# Design review: a minibinder for NADH-quinone oxidoreductase subunit C

The target is NADH-quinone oxidoreductase subunit C from Carboxydothermus.

Target sequence: MNINEVFNRLQGKYNVELNNEAIIVHVEELLKVLEEIKNMGFELLNNLTAVDYPPERFEVVYHLESFLNNYDIITVKTSIDRNNPRIPSAFSLWPSADWQEREVYDLMGIIFENHPNLTRVFLGEDFEGFPLRKDFKVQSNR

Starting binder sequence: DDDEDDEIIYKIFKEYGFEDEEEIKLMIAFVKYLSKKNPGASVERLAYIVISIALQLDDDEFQEFLQKFPRRKNQ

Computed backbone of the complex, before any changes:
Amino acid sequence: MNINEVFNRLQGKYNVELNNEAIIVHVEELLKVLEEIKNMGFELLNNLTAVDYPPERFEVVYHLESFLNNYDIITVKTSIDRNNPRIPSAFSLWPSADWQEREVYDLMGIIFENHPNLTRVFLGEDFEGFPLRKDFKVQSNR
Amino acid sequence: DDDEDDEIIYKIFKEYGFEDEEEIKLMIAFVKYLSKKNPGASVERLAYIVISIALQLDDDEFQEFLQKFPRRKNQ
């Protein structure tokens, strides 16, 4: 089941767009759309990432994979407010989201609501800042 | 490109005074892991991010940070 077929099943139910090989959804409908795609056979959260677009937003990116149907991969994207970066946890849909969300929290500072234990995984709780944010203080290239 | 990136990253770490070859190997692995998570950033920028983390941490904290990465990636 390719991305066009997935999009066509979502269109009319949800406010979604298909852009540059990704399904774009507002964060308010994110979990419902993710659950619908899971029920289409996308049983694996292959990857969860985030992209920093200062000063206004983060883009959160989900790569969903079906082992049952041609190993298709679906990309879902949503945007959230950088100044209040909250998004619902996908843990209820894919238990593998547990560690992946903790990683994004640790490195980007995005809050995953209803995550069972949202704590840093790489850095200590006393570490100042979120290293993958574009405004993180780095050594300059000489 | 993977070998070229490793050489670039290695030279940056050597320039900033990192001398332990096993430590540098783990630092390179972390840069490449970050590259997958942030495809818009160059490996040079990511290397400087790792250096900046090392500067904020003491030696024991940085060794712990490096040891967490390889085990967590393989899980």

Every structure and outcome here is computed, and none has been confirmed by experiment.

## Trial 1: K37Y

With the starting binder as the template, K37Y sharply lowers predicted affinity. Binder K37, on helix 2, forms a salt bridge with target E103 and hydrogen bonds to target N47 and the L48 backbone. Tyrosine lacks the positive charge that suits this polar site, a likely reason for the loss. The variant cannot be placed reliably, so its contacts are unknown, and the template keeps K37.

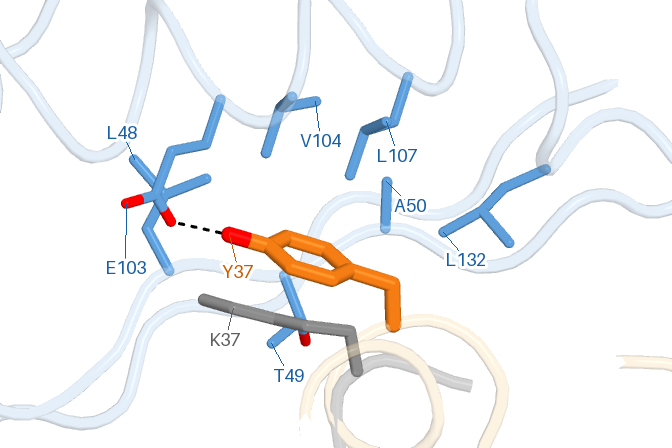
K37Y near target L48, T49 and E103, with the old side chain gray, the new one orange and target residues blue. Here and below, any dashes link polar atoms that lie close in one sampled model; a bond that most other predictions lack is treated as absent in the text.

## Trial 2: F65Q

If F65Q is made, binding is predicted to be poorer. On binder helix 4, F65 rests against target F122 and L123, while glutamine reaches only F122. New packing by binder L34 and N38 does not make up the difference. A polar amide is probably a poor cover for this hydrophobic patch, and F65 stays.

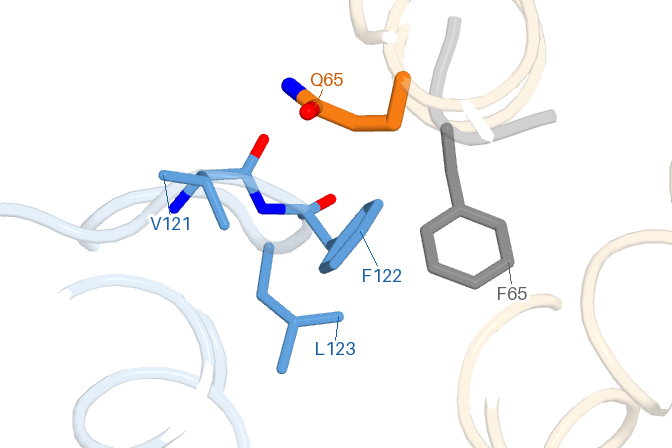
F65Q beside target V121, F122 and L123.

## Trial 3: R45Y

The modelled interface after R45Y is plausibly less stable. Binder R45, on helix 3, only grazes target R133, K134, F136 and V138. Tyrosine gains a hydrogen bond to the R133 backbone, but binder Q56 stops packing against target E128. A new hydrogen bond evidently need not improve the whole interface, and the replacement is dropped.

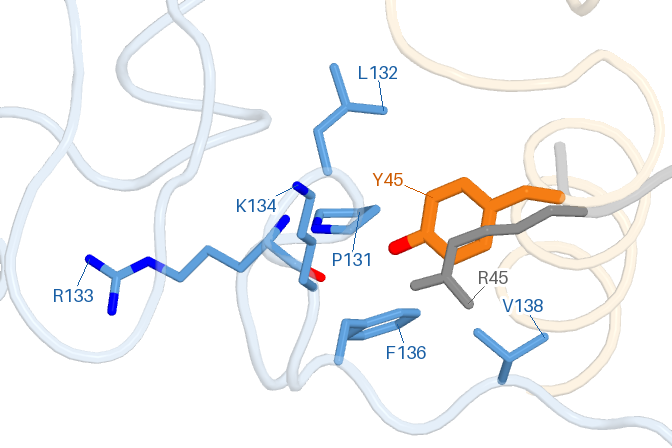
R45Y among target R133, K134, F136 and V138.

## Trial 4: I53L

For I53L, the predicted verdict is an impaired binder. I53, on binder helix 3, nestles against target L123, F127 and P131. Leucine is similarly hydrophobic but branches at a different carbon, which suggests that shape matters here. The variant's placement is too uncertain to confirm this, and I53 is retained.

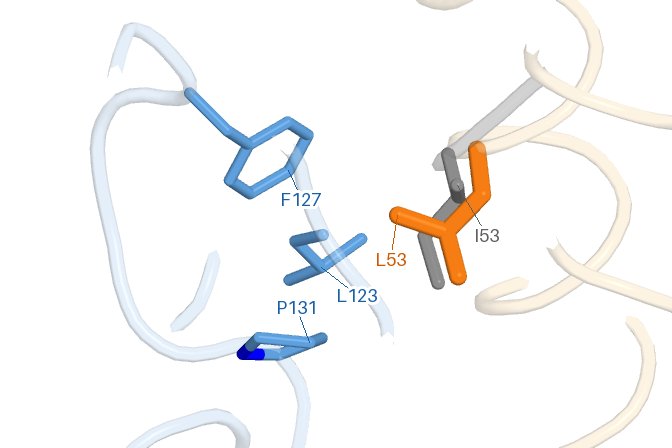
I53L with target L123, F127 and P131.

## Trial 5: R45V

In the prediction, R45V renders the binder less sticky toward the target. Valine has no lasting contact in place of arginine's light ones. Binder I53 also loses target P131, and binder Q56 loses its packing and hydrogen bond with target E128. Both replacements of R45 disturb Q56, so arginine may help seat helix 3. It remains in the template.

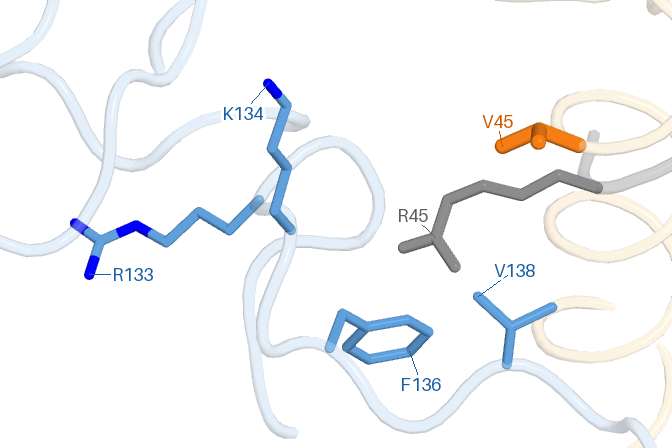
R45V near target R133, K134, F136 and V138.

## Trial 6: L55D

L55D probably improves binding, as modelled. On binder helix 3, leucine lies against target Q139, whereas aspartate only brushes it. Elsewhere, the backbone of binder K37 gains a hydrogen bond to target T49. A polar side chain may suit this polar target loop better, though the local contacts alone do not explain the gain. L55D enters the template.

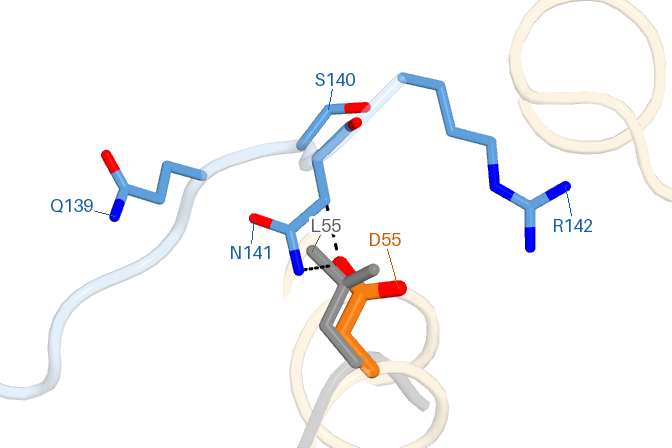
L55D beside target Q139, S140, N141 and R142.

## Trial 7: Y33K

Relative to the updated template, Y33K greatly lowers predicted affinity. Y33, on binder helix 2, both packs against and hydrogen bonds to target E103. Lysine finds no stable partner despite its complementary charge, and binder K37 loses its packing on E103 and its bond to target T49. Charge seems no substitute for the ring and hydroxyl, and Y33 stays.

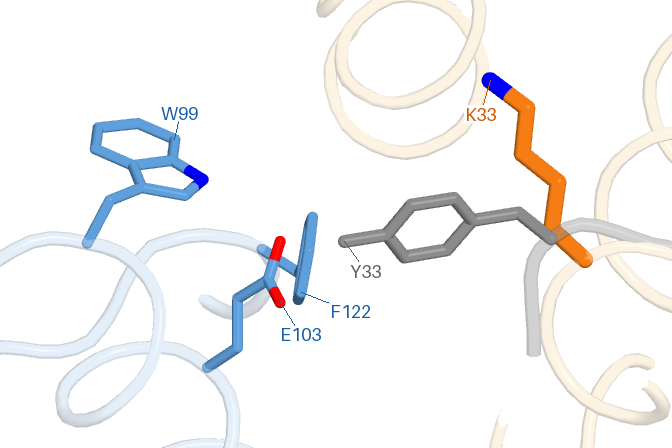
Y33K with target W99, E103 and F122.

## Trial 8: L46E

With L46E, binding is expected to be much poorer. L46, on binder helix 3, has only a glancing contact with target L132. Glutamate has no steady one, and binder N38 loses a hydrogen bond to target T49. These changes look small for so large an effect, so leucine may support the binder's own fold, where a charge would be costly. The template keeps L46.

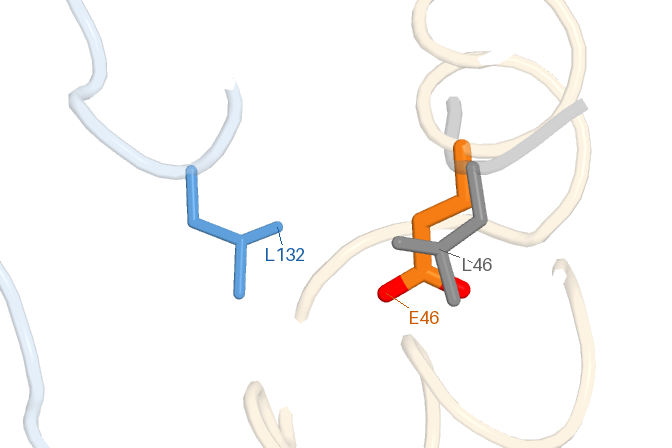
L46E near target L132.

## Trial 9: F30E

After F30E, the computed interface is plausibly less stable. F30, on binder helix 2, meets the ring of target F122, and glutamate gives up that contact. As with F65Q, the likely cause is a polar group facing an aromatic surface. F30 is retained.

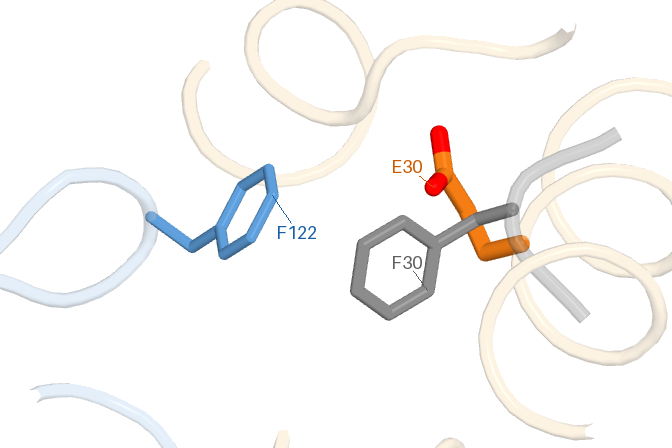
F30E beside target F122.

## Trial 10: K37Y

For K37Y, now on the template carrying L55D, the predicted verdict is a severely impaired binder. Tyrosine packs against target T49, E103 and L132 and hydrogen bonds to E103. However, lysine's salt bridge to E103 and its bonds to target N47 and T49 disappear, as does the bond from binder N38 to T49. Binder R72 pairs with E103 without rescuing the design, suggesting that the location of the positive charge matters. K37 stays.

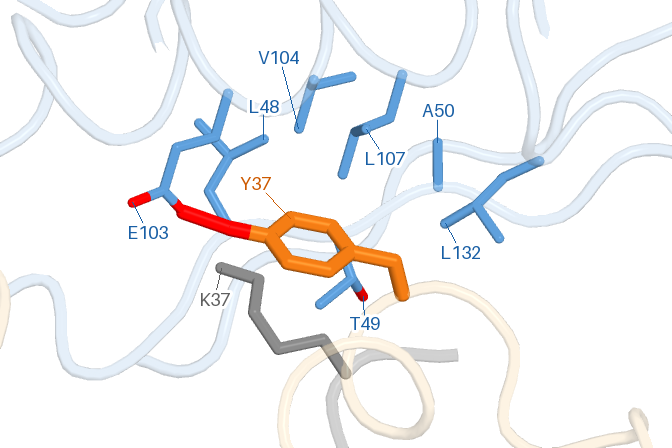
K37Y near target T49, E103 and L132, with the old binder laid onto the new pose.

## Trial 11: A41H

A41H is predicted to make the binder stickier toward the target. Alanine, in the binder loop between helices 2 and 3, has no persistent target contact. Histidine reaches target L132, packing against it and hydrogen bonding to its backbone. The longer, polar ring appears to extend the interface without costing an existing contact. A41H joins L55D in the template.

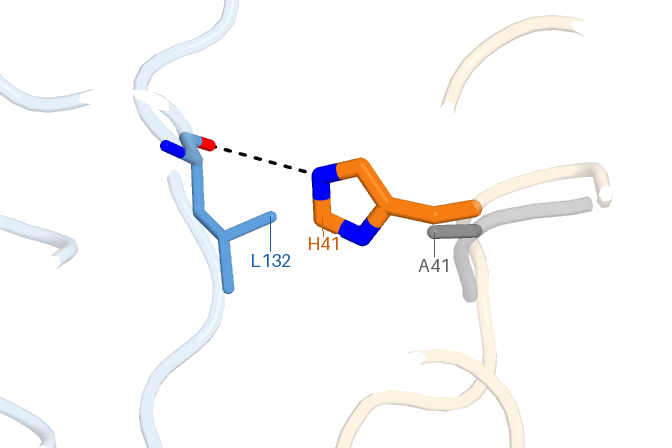
A41H beside target L132.

## Trial 12: D55E

D55E probably makes no difference to predicted binding. Both acids at this binder helix 3 position only skim target Q139, so the extra methylene seems to have little to gain or disrupt. The template keeps D55.

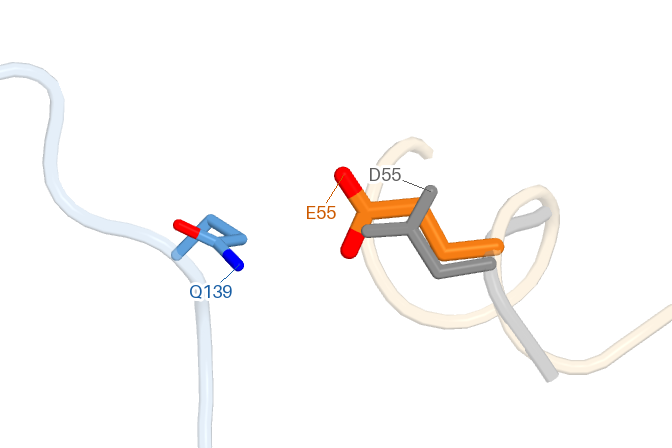
D55E beside target Q139.

## Trial 13: K73D

Against the template, K73D keeps predicted affinity at baseline. Neither lysine nor aspartate holds a target contact from this spot on binder helix 4, which may explain why reversing the charge is tolerated. Binder I49 picks up target V138 with no evident benefit, and the replacement is not adopted.

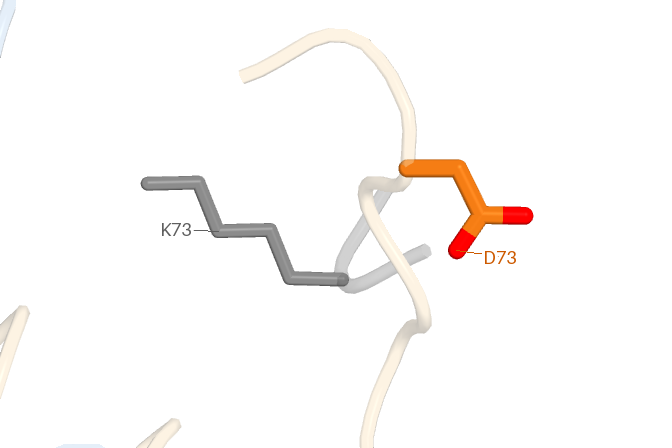
K73D, with the old binder laid onto the new pose and no target residue close enough to draw.

## Trial 14: K73E

If K73E is made instead, predicted binding is comparable. Glutamate also has no regular partner on the target. Binder E61 comes close to the like-charged target D126, without a clear net penalty. Position 73 appears tolerant of either charge, and lysine stays.

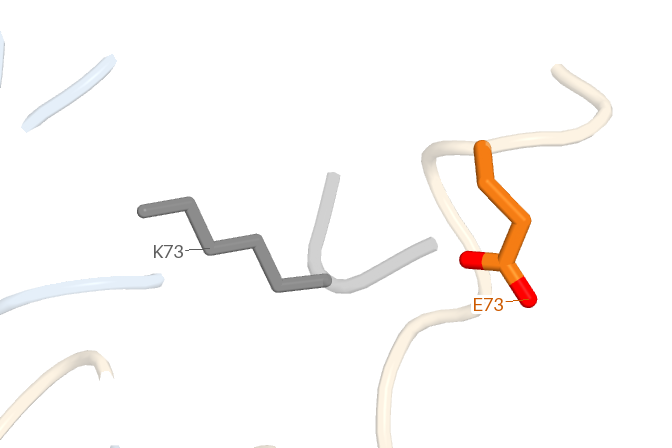
K73E, with the old binder overlaid on the new pose and no target residue within drawing range.

## Trial 15: Y33S

The modelled interface after Y33S is plausibly far less stable. Serine keeps a hydroxyl but loses both the hydrogen bond and the packing with target E103. A new bond from binder K68 to the target V121 backbone does not compensate. Together with Y33K, this suggests that the site needs tyrosine's combination of reach, flat surface and hydroxyl. Y33 is retained.

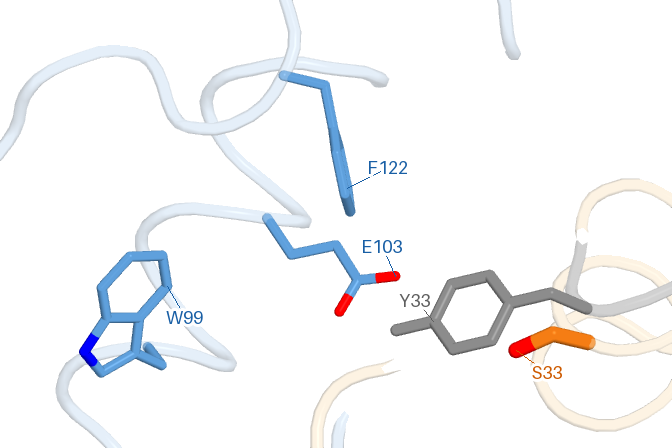
Y33S with target W99, E103 and F122.

## Trial 16: N38Y

For N38Y, the predicted verdict is an improved binder. In the binder loop after helix 2, asparagine hydrogen bonds to target T49 and touches L132. Tyrosine spreads across target T49, E103, V104, L107 and L132 and hydrogen bonds to E103. Neighbouring binder K37 trades its bond to target N47 for one to the L48 backbone, and binder L34 reaches L132. The ring probably fills a partly hydrophobic hollow while its hydroxyl satisfies the acid. N38Y is carried forward.

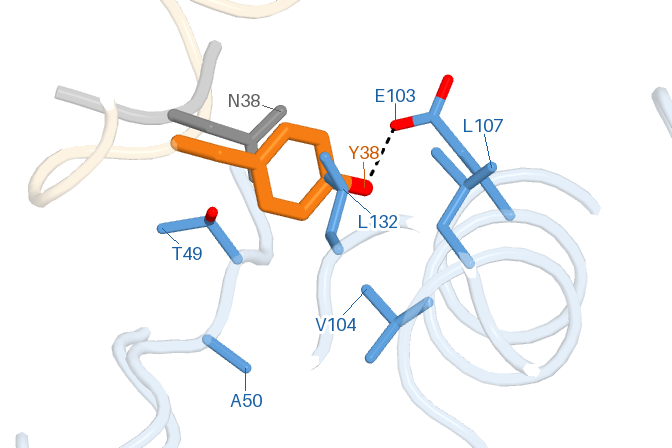
N38Y among target T49, E103, V104, L107 and L132.

## Trial 17: Y16N

As computed, Y16N leaves the binder about as sticky as before. Y16, on binder helix 1, leans on target Q139 and R142, while asparagine keeps only R142. The ring's contact with Q139 therefore seems to contribute little. The template is unchanged.

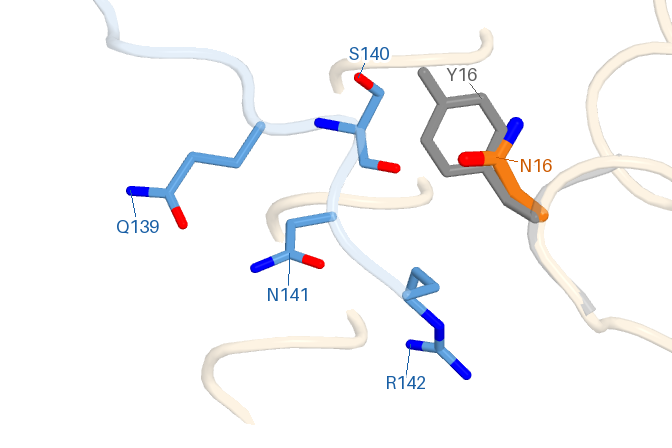
Y16N near target Q139, S140, N141 and R142.

## Trial 18: P70L

P70L probably improves predicted binding. Neither proline nor leucine consistently touches the target from this position on binder helix 4, so contacts do not explain the result. Removing proline may steady the helix that presents binder F65, K68 and R72 to the target. P70L enters the template.

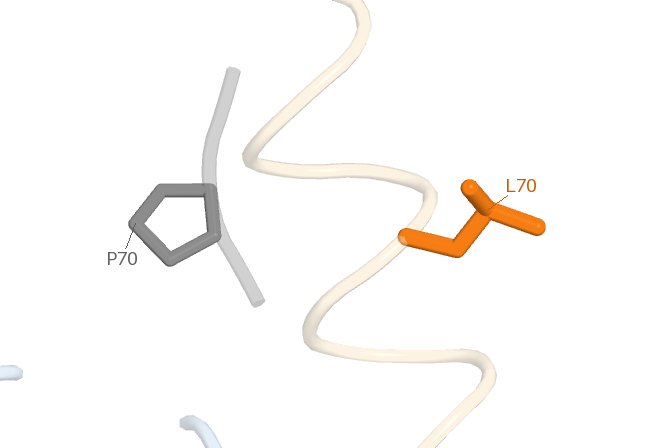
P70L, with the old binder laid onto the new pose and no target residue near enough to show.

## Trial 19: E15I

Compared with the template, E15I holds predicted affinity level. Neither residue makes a lasting target contact from binder helix 1, so the added hydrophobic surface presumably has nothing on the target to cover. E15 stays.

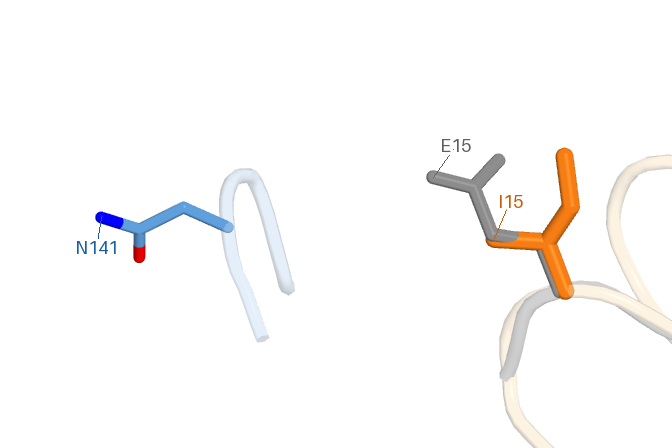
E15I with target N141.

## The resulting design

The best design is L55D+A41H+N38Y+P70L. It is predicted to bind far better than the starting binder, and its interface is modelled with confidence.

Final binder sequence: DDDEDDEIIYKIFKEYGFEDEEEIKLMIAFVKYLSKKYPGHSVERLAYIVISIADQLDDDEFQEFLQKFLRRKNQ

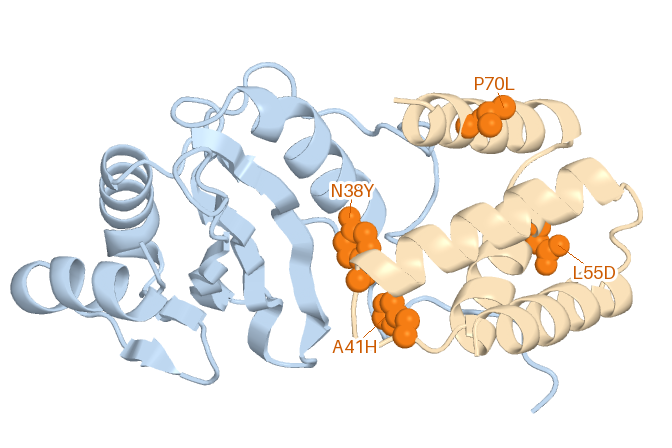
The whole final complex, with the target pale blue, the binder pale orange and the side chains of L55D+A41H+N38Y+P70L as orange spheres.

## What this target wants from a binder

The predictions favor surrounding target E103 with a lysine at binder position 37 for the salt bridge and tyrosines at 33 and 38 for packing and hydrogen bonds. Binder Y38 also covers target V104, L107 and L132, and a histidine at binder position 41 adds a bond to the L132 backbone.

Along the target loop containing F122, L123, F127 and P131, they favor hydrophobic side chains of a particular shape: phenylalanine at binder positions 30 and 65, and isoleucine over leucine at 53. Near target Q139, they prefer an acid to leucine at binder position 55, and D55 hydrogen bonds to Q139 in the final model.

Positions with little direct contact when tested can still matter. The predictions favor leucine at binder positions 46 and 70, possibly for the fold, and arginine at 45, which ends up bonded to the backbones of target K134 and F136. Binder positions 15, 16 and 73 tolerate the replacements tried.

They weigh most heavily against trading binder Y33 for lysine or serine, K37 for tyrosine, or L46 for an acid, and they also disfavor polar side chains in place of the phenylalanines facing target F122.